# A minibinder on the helical face of a pectinesterase inhibitor domain

The surface this binder covers is a largely helical stretch of a pectinesterase inhibitor domain-containing protein from Malvaceae. It is rich in aspartate and glutamate, with methionine, leucine and tyrosine side chains lying among the charges. The binder, a 71-residue miniprotein, meets it mainly through its second helix, with some help from the third.

Target sequence: MASQSHFINVIFTILFLSINVFSPSRVSASKALIAKVCGDDAILDHDFCLKALSNAQANAAKSVNQLVDVAMKEAVAKAHTTLKIIVEMMKKPSSPATLDALKTCQNVYKNSIRSFGMISDELSEDAMSANYDVSLIGPDAETCIKALAAASVNAPEIANGNHDLQYFSSLGHGMTAKMN

Starting binder: QISPEERALLEKLYEELLRELEAAESGGPPPPSAPPSRRGRTPAHRKRNLFRFQRAVDKGDVSMALEIYNA

Structure prediction before any mutation:
């Protein structure tokens, strides 16, 4: 009588442990992966990393490559928003110096969108190329910054976009630094 | 900072990469000058490398441009 009851309790304990280990570890692995990535010493701004990966797509990621893809898609979306603002400003009557500065920024943003957009595919082929290419985007934002300053253009929304280019470039560079 | 000789070379290499991309997009055979290492590449890979090559040239990075050309 007691051995049947003991046998049943042991089976429930084993099944219960198996279910709990399996279910929580899948969810915990996603959040643990984000914490590990954002806590790595290659990530210069840990709070920005956590903020950029605080979304459903990042929480569903199962690899660092998928986290990179999430971050790079966000960078593309933010860069597109700033590009629209630049294009709208270029339609307004402005001095030739202002239009030349805005054209410089337009080219920077077109190139940045293309560069962020290719990183995930590059990772599948060559992590060193992806790491290098994403690292160039933040410094390219300086070209836009300097052009606007030289023309005395006051554009807070473009300044915010330039900051975003620098932060996502640094994030992508840090995330890809150890994947070779 | 790029010498005239380097610029002429890089322009020639760019045109070669562009012809290889155009052939790949049309489904035709690779140009006779294409090295074996580049013959199996996809149009998407070739588009990326053409952009990366031009960007390296624009930055005056001849070493990187040649590295991309040979990749």
């Amino acid at each position: 009588m007691a051995s049947q009851s003991h046998f049943i309790n042991v089976i429930f304990t084993i099944l219960f442990l198996s279910i709990n280990v399996f279910s929580p570890s899948r969810v915990s692995a996603s959040k643990a992966l984000i914490a590990k990535v954002c806590g790595d010493d290659a990530i210069l701004d840990h709070d920005f990393c956590l903020k950029a990966l605080s979304n459903a797509q990042a929480n569903a990621a199962k690899s660092v490559n998928q986290l990179v893809d999430v971050a790079m898609k966000e960078a593309v979306a933010k860069a597109h928003t700033t590009l629209k603002i630049i294009v709208e400003m270029m339609k307004k009557p402005s001095s030739p110096a202002t239009l030349d500065a805005l054209k410089t920024c337009q080219n920077v943003y077109k190139n940045s969108i293309r560069s962020f957009g290719m990183i995930s595919d590059e990772l599948s082929e060559d992590a060193m190329s992806a790491n290098y290419d994403v690292s160039l985007i933040g410094p390219d934002a300086e070209t836009c910054i300097k052009a606007l300053a030289a023309a005395s253009v006051n554009a807070p929304e473009i300044a915010n976009g330039n900051h975003d280019l620098q932060y996502f470039s640094s994030l992508g560079h840090g995330m890809t630094a150890k994947m070779n | 900072q790029i010498s005239p000789e380097e610029r002429a070379l890089l322009e020639k290499l760019y045109e070669e990469l562009l012809r290889e991309l155009e052939a790949a997009e049309s489904g035709g055979p690779p140009p006779p000058s294409a090295p074996p290492s580049r013959r199996g590449r996809t149009p998407a890979h070739r588009k990326r490398n053409l952009f990366r090559f031009q960007r390296a040239v624009d930055k005056g990075d001849v070493s990187m441009a040649l590295e991309i050309y040979n990749a």

The structures and binding effects described here may be plausible, but all are computed and none is measured. Each variant is made from the best design so far, which we call the reference, and is compared with it.

## 1. His45Lys

With His45Lys, the binder may well bind the target more avidly, according to the prediction. His45, in the second helix, only grazes the target's Glu125, and the lysine finds no lasting partner. Further along, the binder's Arg55 switches its salt bridge from the target's Asp133 to Asp140. Extra positive charge could suit so acidic a surface, but the local contacts do not explain the gain. This variant becomes the reference.

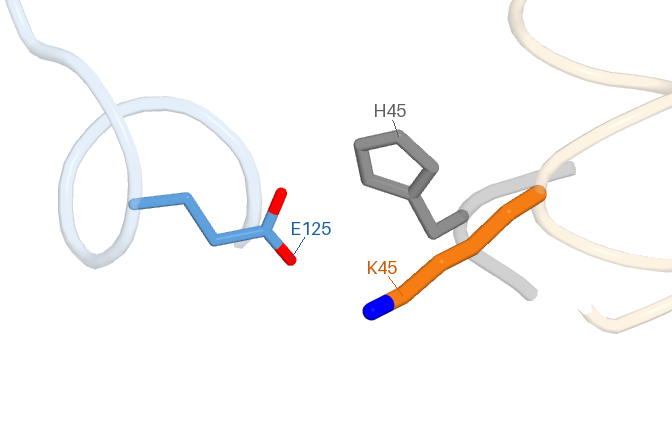
His45Lys near the target's Glu125, with the old side chain in gray, the new one in orange and target residues in blue. Only one of the repeated predictions is pictured each time, with dashes for its possible hydrogen bonds; the text counts only contacts that most of the models share.

## 2. Phe51His

Taken on its own, Phe51His appears to disfavor predicted binding strongly. Phe51, also in the second helix, lies against the target's Asn111, Arg114, Ser115 and Met118. With histidine there, the binder cannot be placed reliably on the target. In these surroundings the smaller, more polar ring perhaps fails to make up for the lost hydrophobic contact. Phe51 stays.

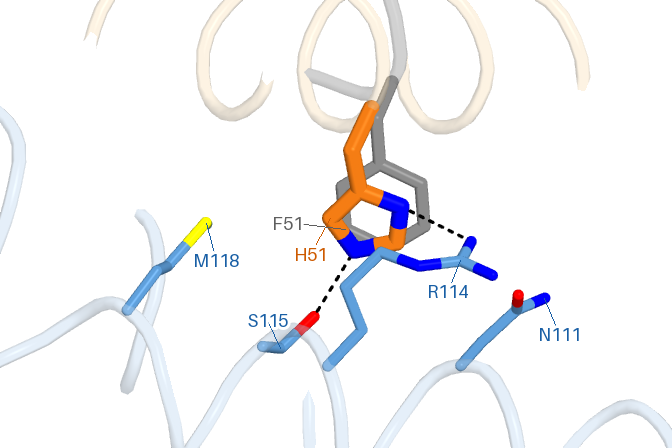
Phe51His with the target's Asn111, Arg114, Ser115 and Met118.

## 3. Arg55Phe

The predicted change in binding for Arg55Phe is a large decrease. From the second helix, Arg55 hydrogen-bonds to the target's Ser115, rests on Leu136 and forms a salt bridge with Asp140. The variant has no dependable bound arrangement. Phenylalanine gives up the polar interactions, and its broad, rigid ring may fit poorly where a flexible chain lay. The reference is unchanged.

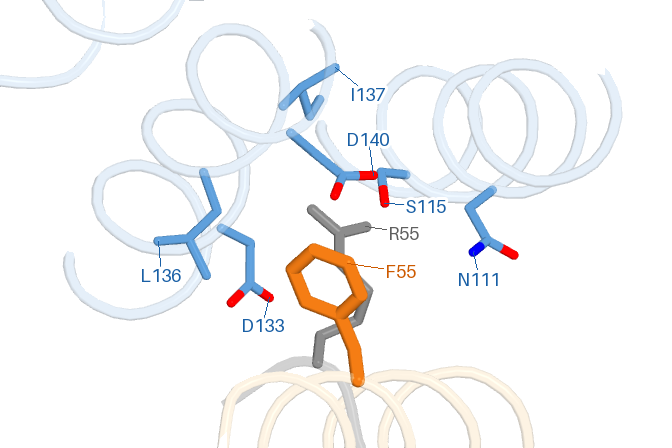
Arg55Phe among the target's Ser115, Asp133, Leu136 and Asp140.

## 4. Arg52Val

Arg52Val gives a better binder in the prediction. Arg52 looks well employed in the second helix: it touches the target's Met118, forms salt bridges with Glu122 and Asp133, and hydrogen-bonds to Ser129. Valine keeps only a contact with Asp133.

The neighbours adjust, however. The binder's Arg48 gains a salt bridge with the target's Asp121 and Lys45 settles against Glu125, while Lys47 loses its backbone hydrogen bond to Arg114 and Phe51 leaves Asn111. My reading is that a short side chain relieves crowding and lets the helix sit differently, which outweighs the lost charge pairs. Val52 joins Lys45 in the reference.

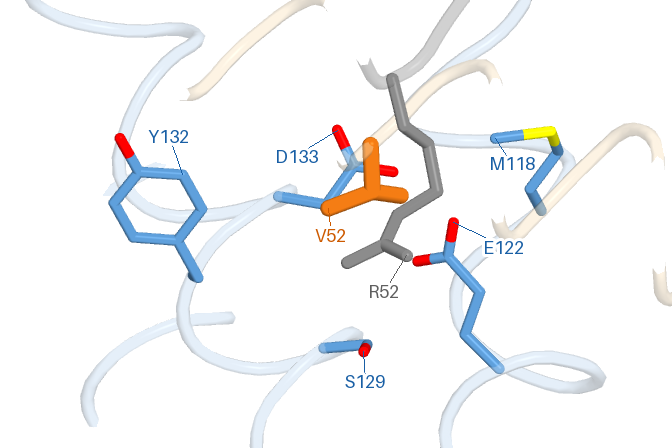
Arg52Val with the target's Met118, Glu122, Ser129 and Asp133.

## 5. Lys47Ile

Under the Lys47Ile variant, interaction with the target is expected to be essentially unaffected. By now this second-helix lysine merely brushes the target's Arg114, and isoleucine makes no persistent contact. A side chain so marginal to the interface probably has little to lose or gain. We keep Lys47.

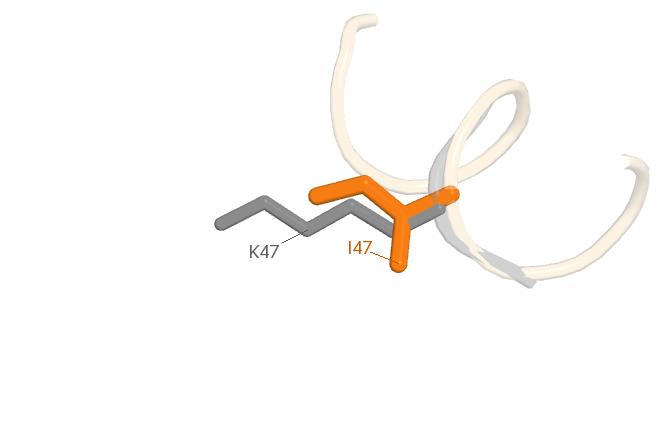
Lys47Ile, with no target residue close enough to be drawn.

## 6. Arg55His

With Arg55His, the binder is predicted to hold the target less avidly. In the current reference, Arg55 forms salt bridges with both Asp133 and Asp140 of the target, alongside its contacts with Ser115 and Leu136. Histidine retains Leu136 and hydrogen-bonds to Asp140, but loses Ser115 and Asp133. A short, mostly neutral ring seems unable to cover the span that arginine does. It is not carried forward.

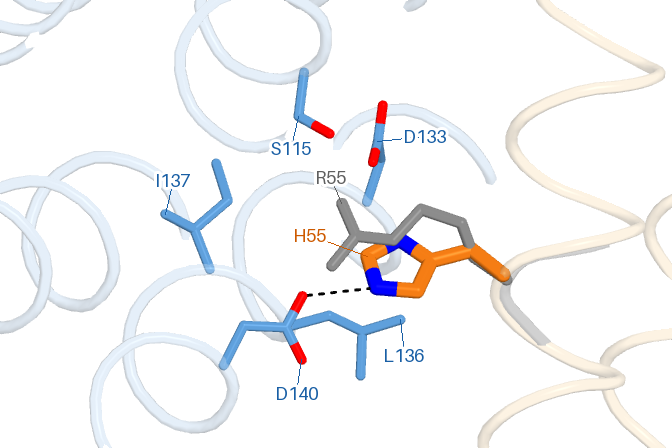
Arg55His with the target's Ser115, Asp133, Leu136 and Asp140.

## 7. Arg55Leu

Taken on its own, Arg55Leu appears to be about neutral for predicted binding. Leucine lies against the target's Asp133 and Leu136, with none of arginine's salt bridges or its hydrogen bond to Ser115. Elsewhere, the binder's Val52 loses touch with Asp133, and Ile68 with Tyr132.

Charge is therefore not indispensable at position 55. An aliphatic side chain that fits against Leu136 may compensate in a way that the rings tried here do not. With no gain, the reference keeps arginine.

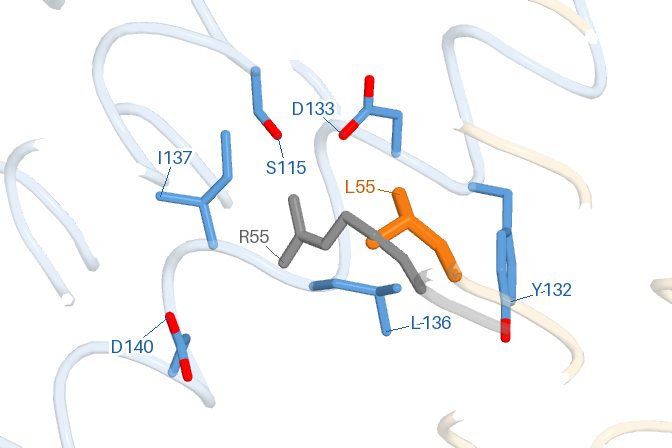
Arg55Leu with the target's Ser115, Asp133, Leu136 and Asp140.

## 8. Phe51Ser

For Phe51Ser, computed binding falls sharply. The phenyl ring covers the target's Arg114, Ser115 and Met118, and with serine the prediction offers no trustworthy complex. So small a side chain presumably leaves this patch uncovered, and its hydroxyl cannot stand in for the face of a ring. The replacement is dropped.

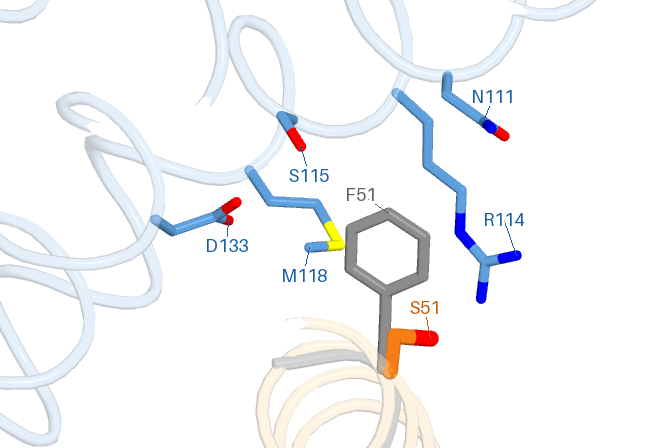
Phe51Ser laid onto the earlier design's pose, with the target's Arg114, Ser115 and Met118.

## 9. Glu67Arg

Glu67Arg brings no real change in predicted binding. Glu67 sits in the third helix and leans on the target's Met128, and arginine does the same. Since reversing the charge matters so little, the contact probably depends on the aliphatic stretch that both side chains share. Glu67 remains.

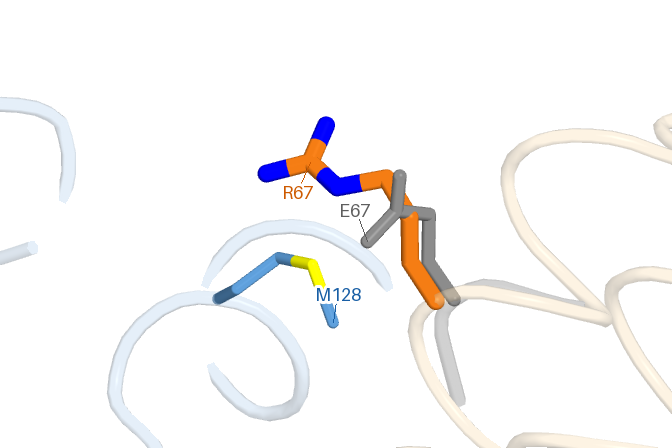
Glu67Arg beside the target's Met128.

## 10. Arg48Asn

Under the Arg48Asn variant, interaction with the target is predicted to be strongly disfavored. Arg48 extends from the second helix across the target's Met118, Asp121 and Glu122, forming salt bridges with Asp121 and Glu125. Asparagine keeps only the Met118 contact. It lacks both the length and the positive charge that seem to suit this acidic cluster, and Arg48 is retained.

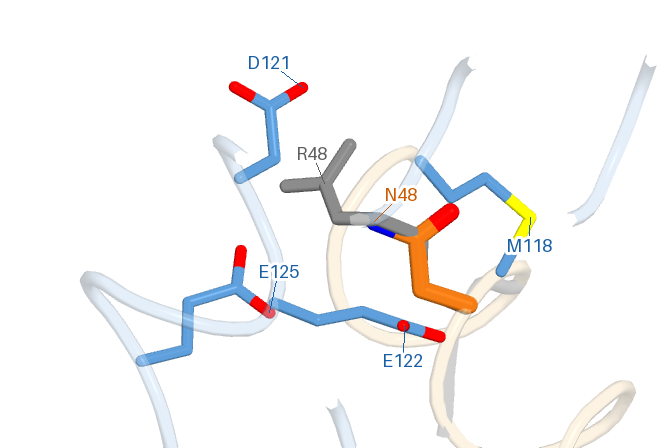
Arg48Asn with the target's Met118, Asp121, Glu122 and Glu125.

## 11. Phe51His

With Phe51His, now made alongside Val52, the modelled binder may well bind more avidly. Histidine preserves the phenyl ring's contacts with the target's Arg114, Ser115 and Met118, and adds hydrogen bonds to Ser115 and Asp133. The binder's Val52 also comes against Glu122, and Arg55 gains a hydrogen bond to the backbone of Asp133.

The same replacement fared very badly in variant 2, and the two backgrounds differ only at position 52. Arg52 was itself paired with Asp133, so its removal plausibly frees that carboxylate, or the room around it, for histidine. A verdict on a replacement can depend on the residue next door. His51 enters the reference.

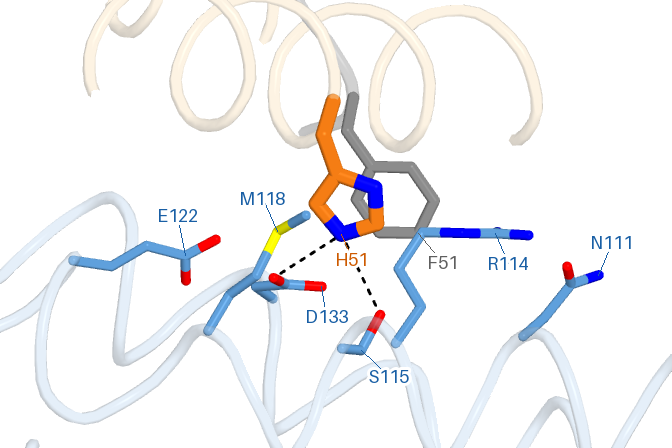
Phe51His with the target's Arg114, Ser115, Met118 and Asp133.

## 12. Arg55Pro

Taken on its own, Arg55Pro appears to disfavor binding severely in the prediction. Arg55 ties the target's Asp133 and Asp140 to the binder while resting on Leu136, whereas the proline variant yields no credible docking. Proline has little reach and no backbone amide hydrogen, so it probably distorts the helix that carries most of the interface. The reference stands.

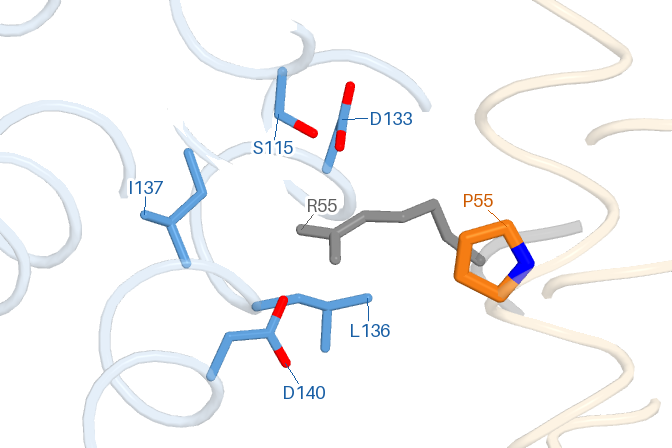
Arg55Pro laid onto the earlier design's pose, with the target's Asp133, Leu136 and Asp140.

## 13. Lys59His

The computed change in binding for Lys59His is negligible. Lys59, late in the second helix, touches the target's Leu136 and forms a salt bridge with Asp140. Histidine keeps the first contact and turns the second into a hydrogen bond, while the binder's Asp61 comes against Tyr132. Either kind of polar partner for Asp140 seems adequate here. Lys59 stays.

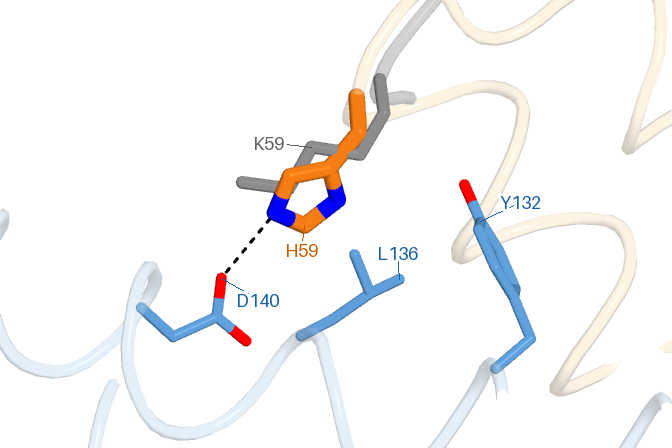
Lys59His with the target's Tyr132, Leu136 and Asp140.

## 14. Arg7Gln

Arg7Gln leaves predicted binding much as it was. Position 7 is in the first helix, where neither arginine nor glutamine holds a contact with the target. Losing a positive charge outside the interface seems to cost little, and the reference keeps Arg7.

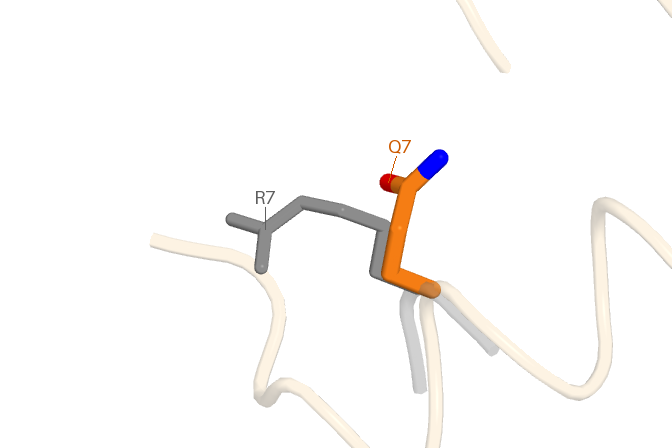
Arg7Gln, with no target residue near enough to be shown.

## 15. His51Lys

Under the His51Lys variant, interaction with the target is expected to be heavily disfavored. His51 combines contact with the target's Arg114, Ser115 and Met118 with hydrogen bonds to Ser115 and Asp133. With lysine, the binder's placement becomes unreliable. Lysine could in principle pair with Asp133, but it has no flat ring and would bring a positive charge close to Arg114; either may be the trouble. His51 is kept.

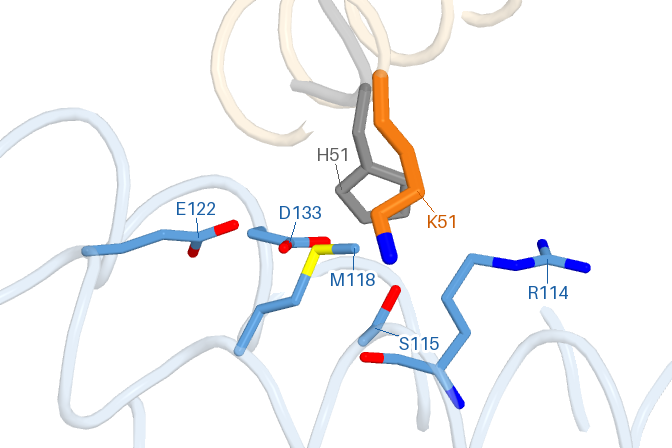
His51Lys laid onto the earlier design's pose, with the target's Arg114, Ser115, Met118 and Asp133.

## 16. Arg55Lys

With Arg55Lys, the binder is predicted to bind about as well as before. Lysine keeps the contact with the target's Leu136 and the salt bridge with Asp133. It gives up Asp140 and the bond to the Asp133 backbone, but hydrogen-bonds to Ser115. Like arginine and leucine, it offers aliphatic carbon to Leu136, which may be why all three are tolerated. Arg55 remains in the reference.

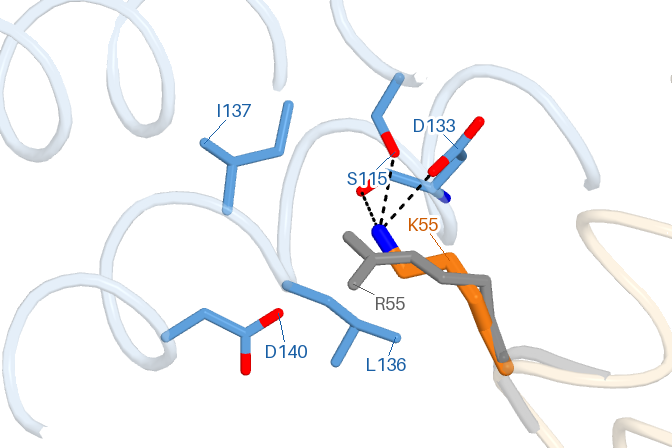
Arg55Lys with the target's Ser115, Asp133, Leu136 and Asp140.

## 17. Arg48Ser

Taken on its own, Arg48Ser appears to weaken predicted binding greatly. Serine manages a hydrogen bond to the target's Glu125, but arginine's salt bridges and its contacts with Met118, Asp121 and Glu122 all go. As with asparagine, a short neutral side chain seems a poor substitute, though these variants do not separate length from charge. Arg48 stays.

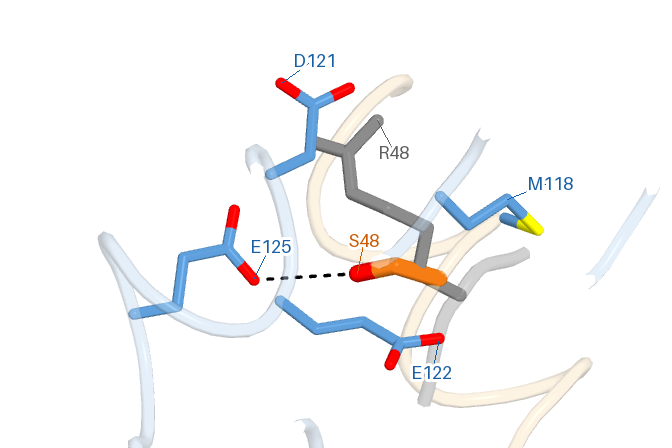
Arg48Ser with the target's Met118, Asp121, Glu122 and Glu125.

## The resulting design

The best design is variant 11, which carries His45Lys + Phe51His + Arg52Val. It is predicted to bind far better than the starting binder, and its interface is modelled with confidence.

Final binder: QISPEERALLEKLYEELLRELEAAESGGPPPPSAPPSRRGRTPAKRKRNLHVFQRAVDKGDVSMALEIYNA

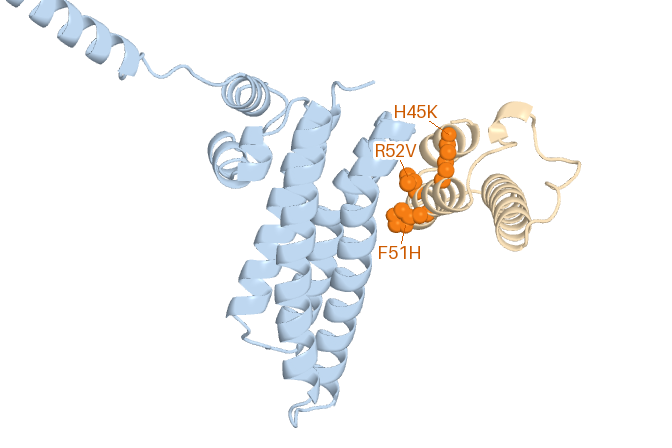
The whole final complex, with the target in pale blue, the binder in pale orange and the side chains that differ from the start as orange spheres.

## What this target wants

The predictions favor an interface carried by binder positions 48, 51, 52 and 55, all in the second helix. At 48 they favor arginine, long and positive enough to cross the target's Met118 and engage Asp121 and Glu125. At 51 they favor a flat ring over Arg114, Ser115 and Met118. Histidine, which also bonds to Ser115 and Asp133, does best when position 52 is a compact valine, while phenylalanine is preferred beside Arg52. At 55, arginine, lysine and leucine all serve, each lying against the target's Leu136.

Around this core, lysine is favored over histidine at binder position 45, near the target's Glu125, and either can meet Asp140 from position 59. The binder's Ala56, Asp61, Met64, Glu67 and Ile68 cover the target's Tyr132 and Met128, although of these only position 67 is varied. Positions 7, 47 and 67 are indifferent to the replacements tried.

The predictions argue against short neutral residues at 48, serine or lysine at 51, His51 next to Arg52, and phenylalanine, histidine or proline at 55. Acidic as this surface is, they do not reward positive charge everywhere: at position 52, a small side chain is favored over a well-connected arginine.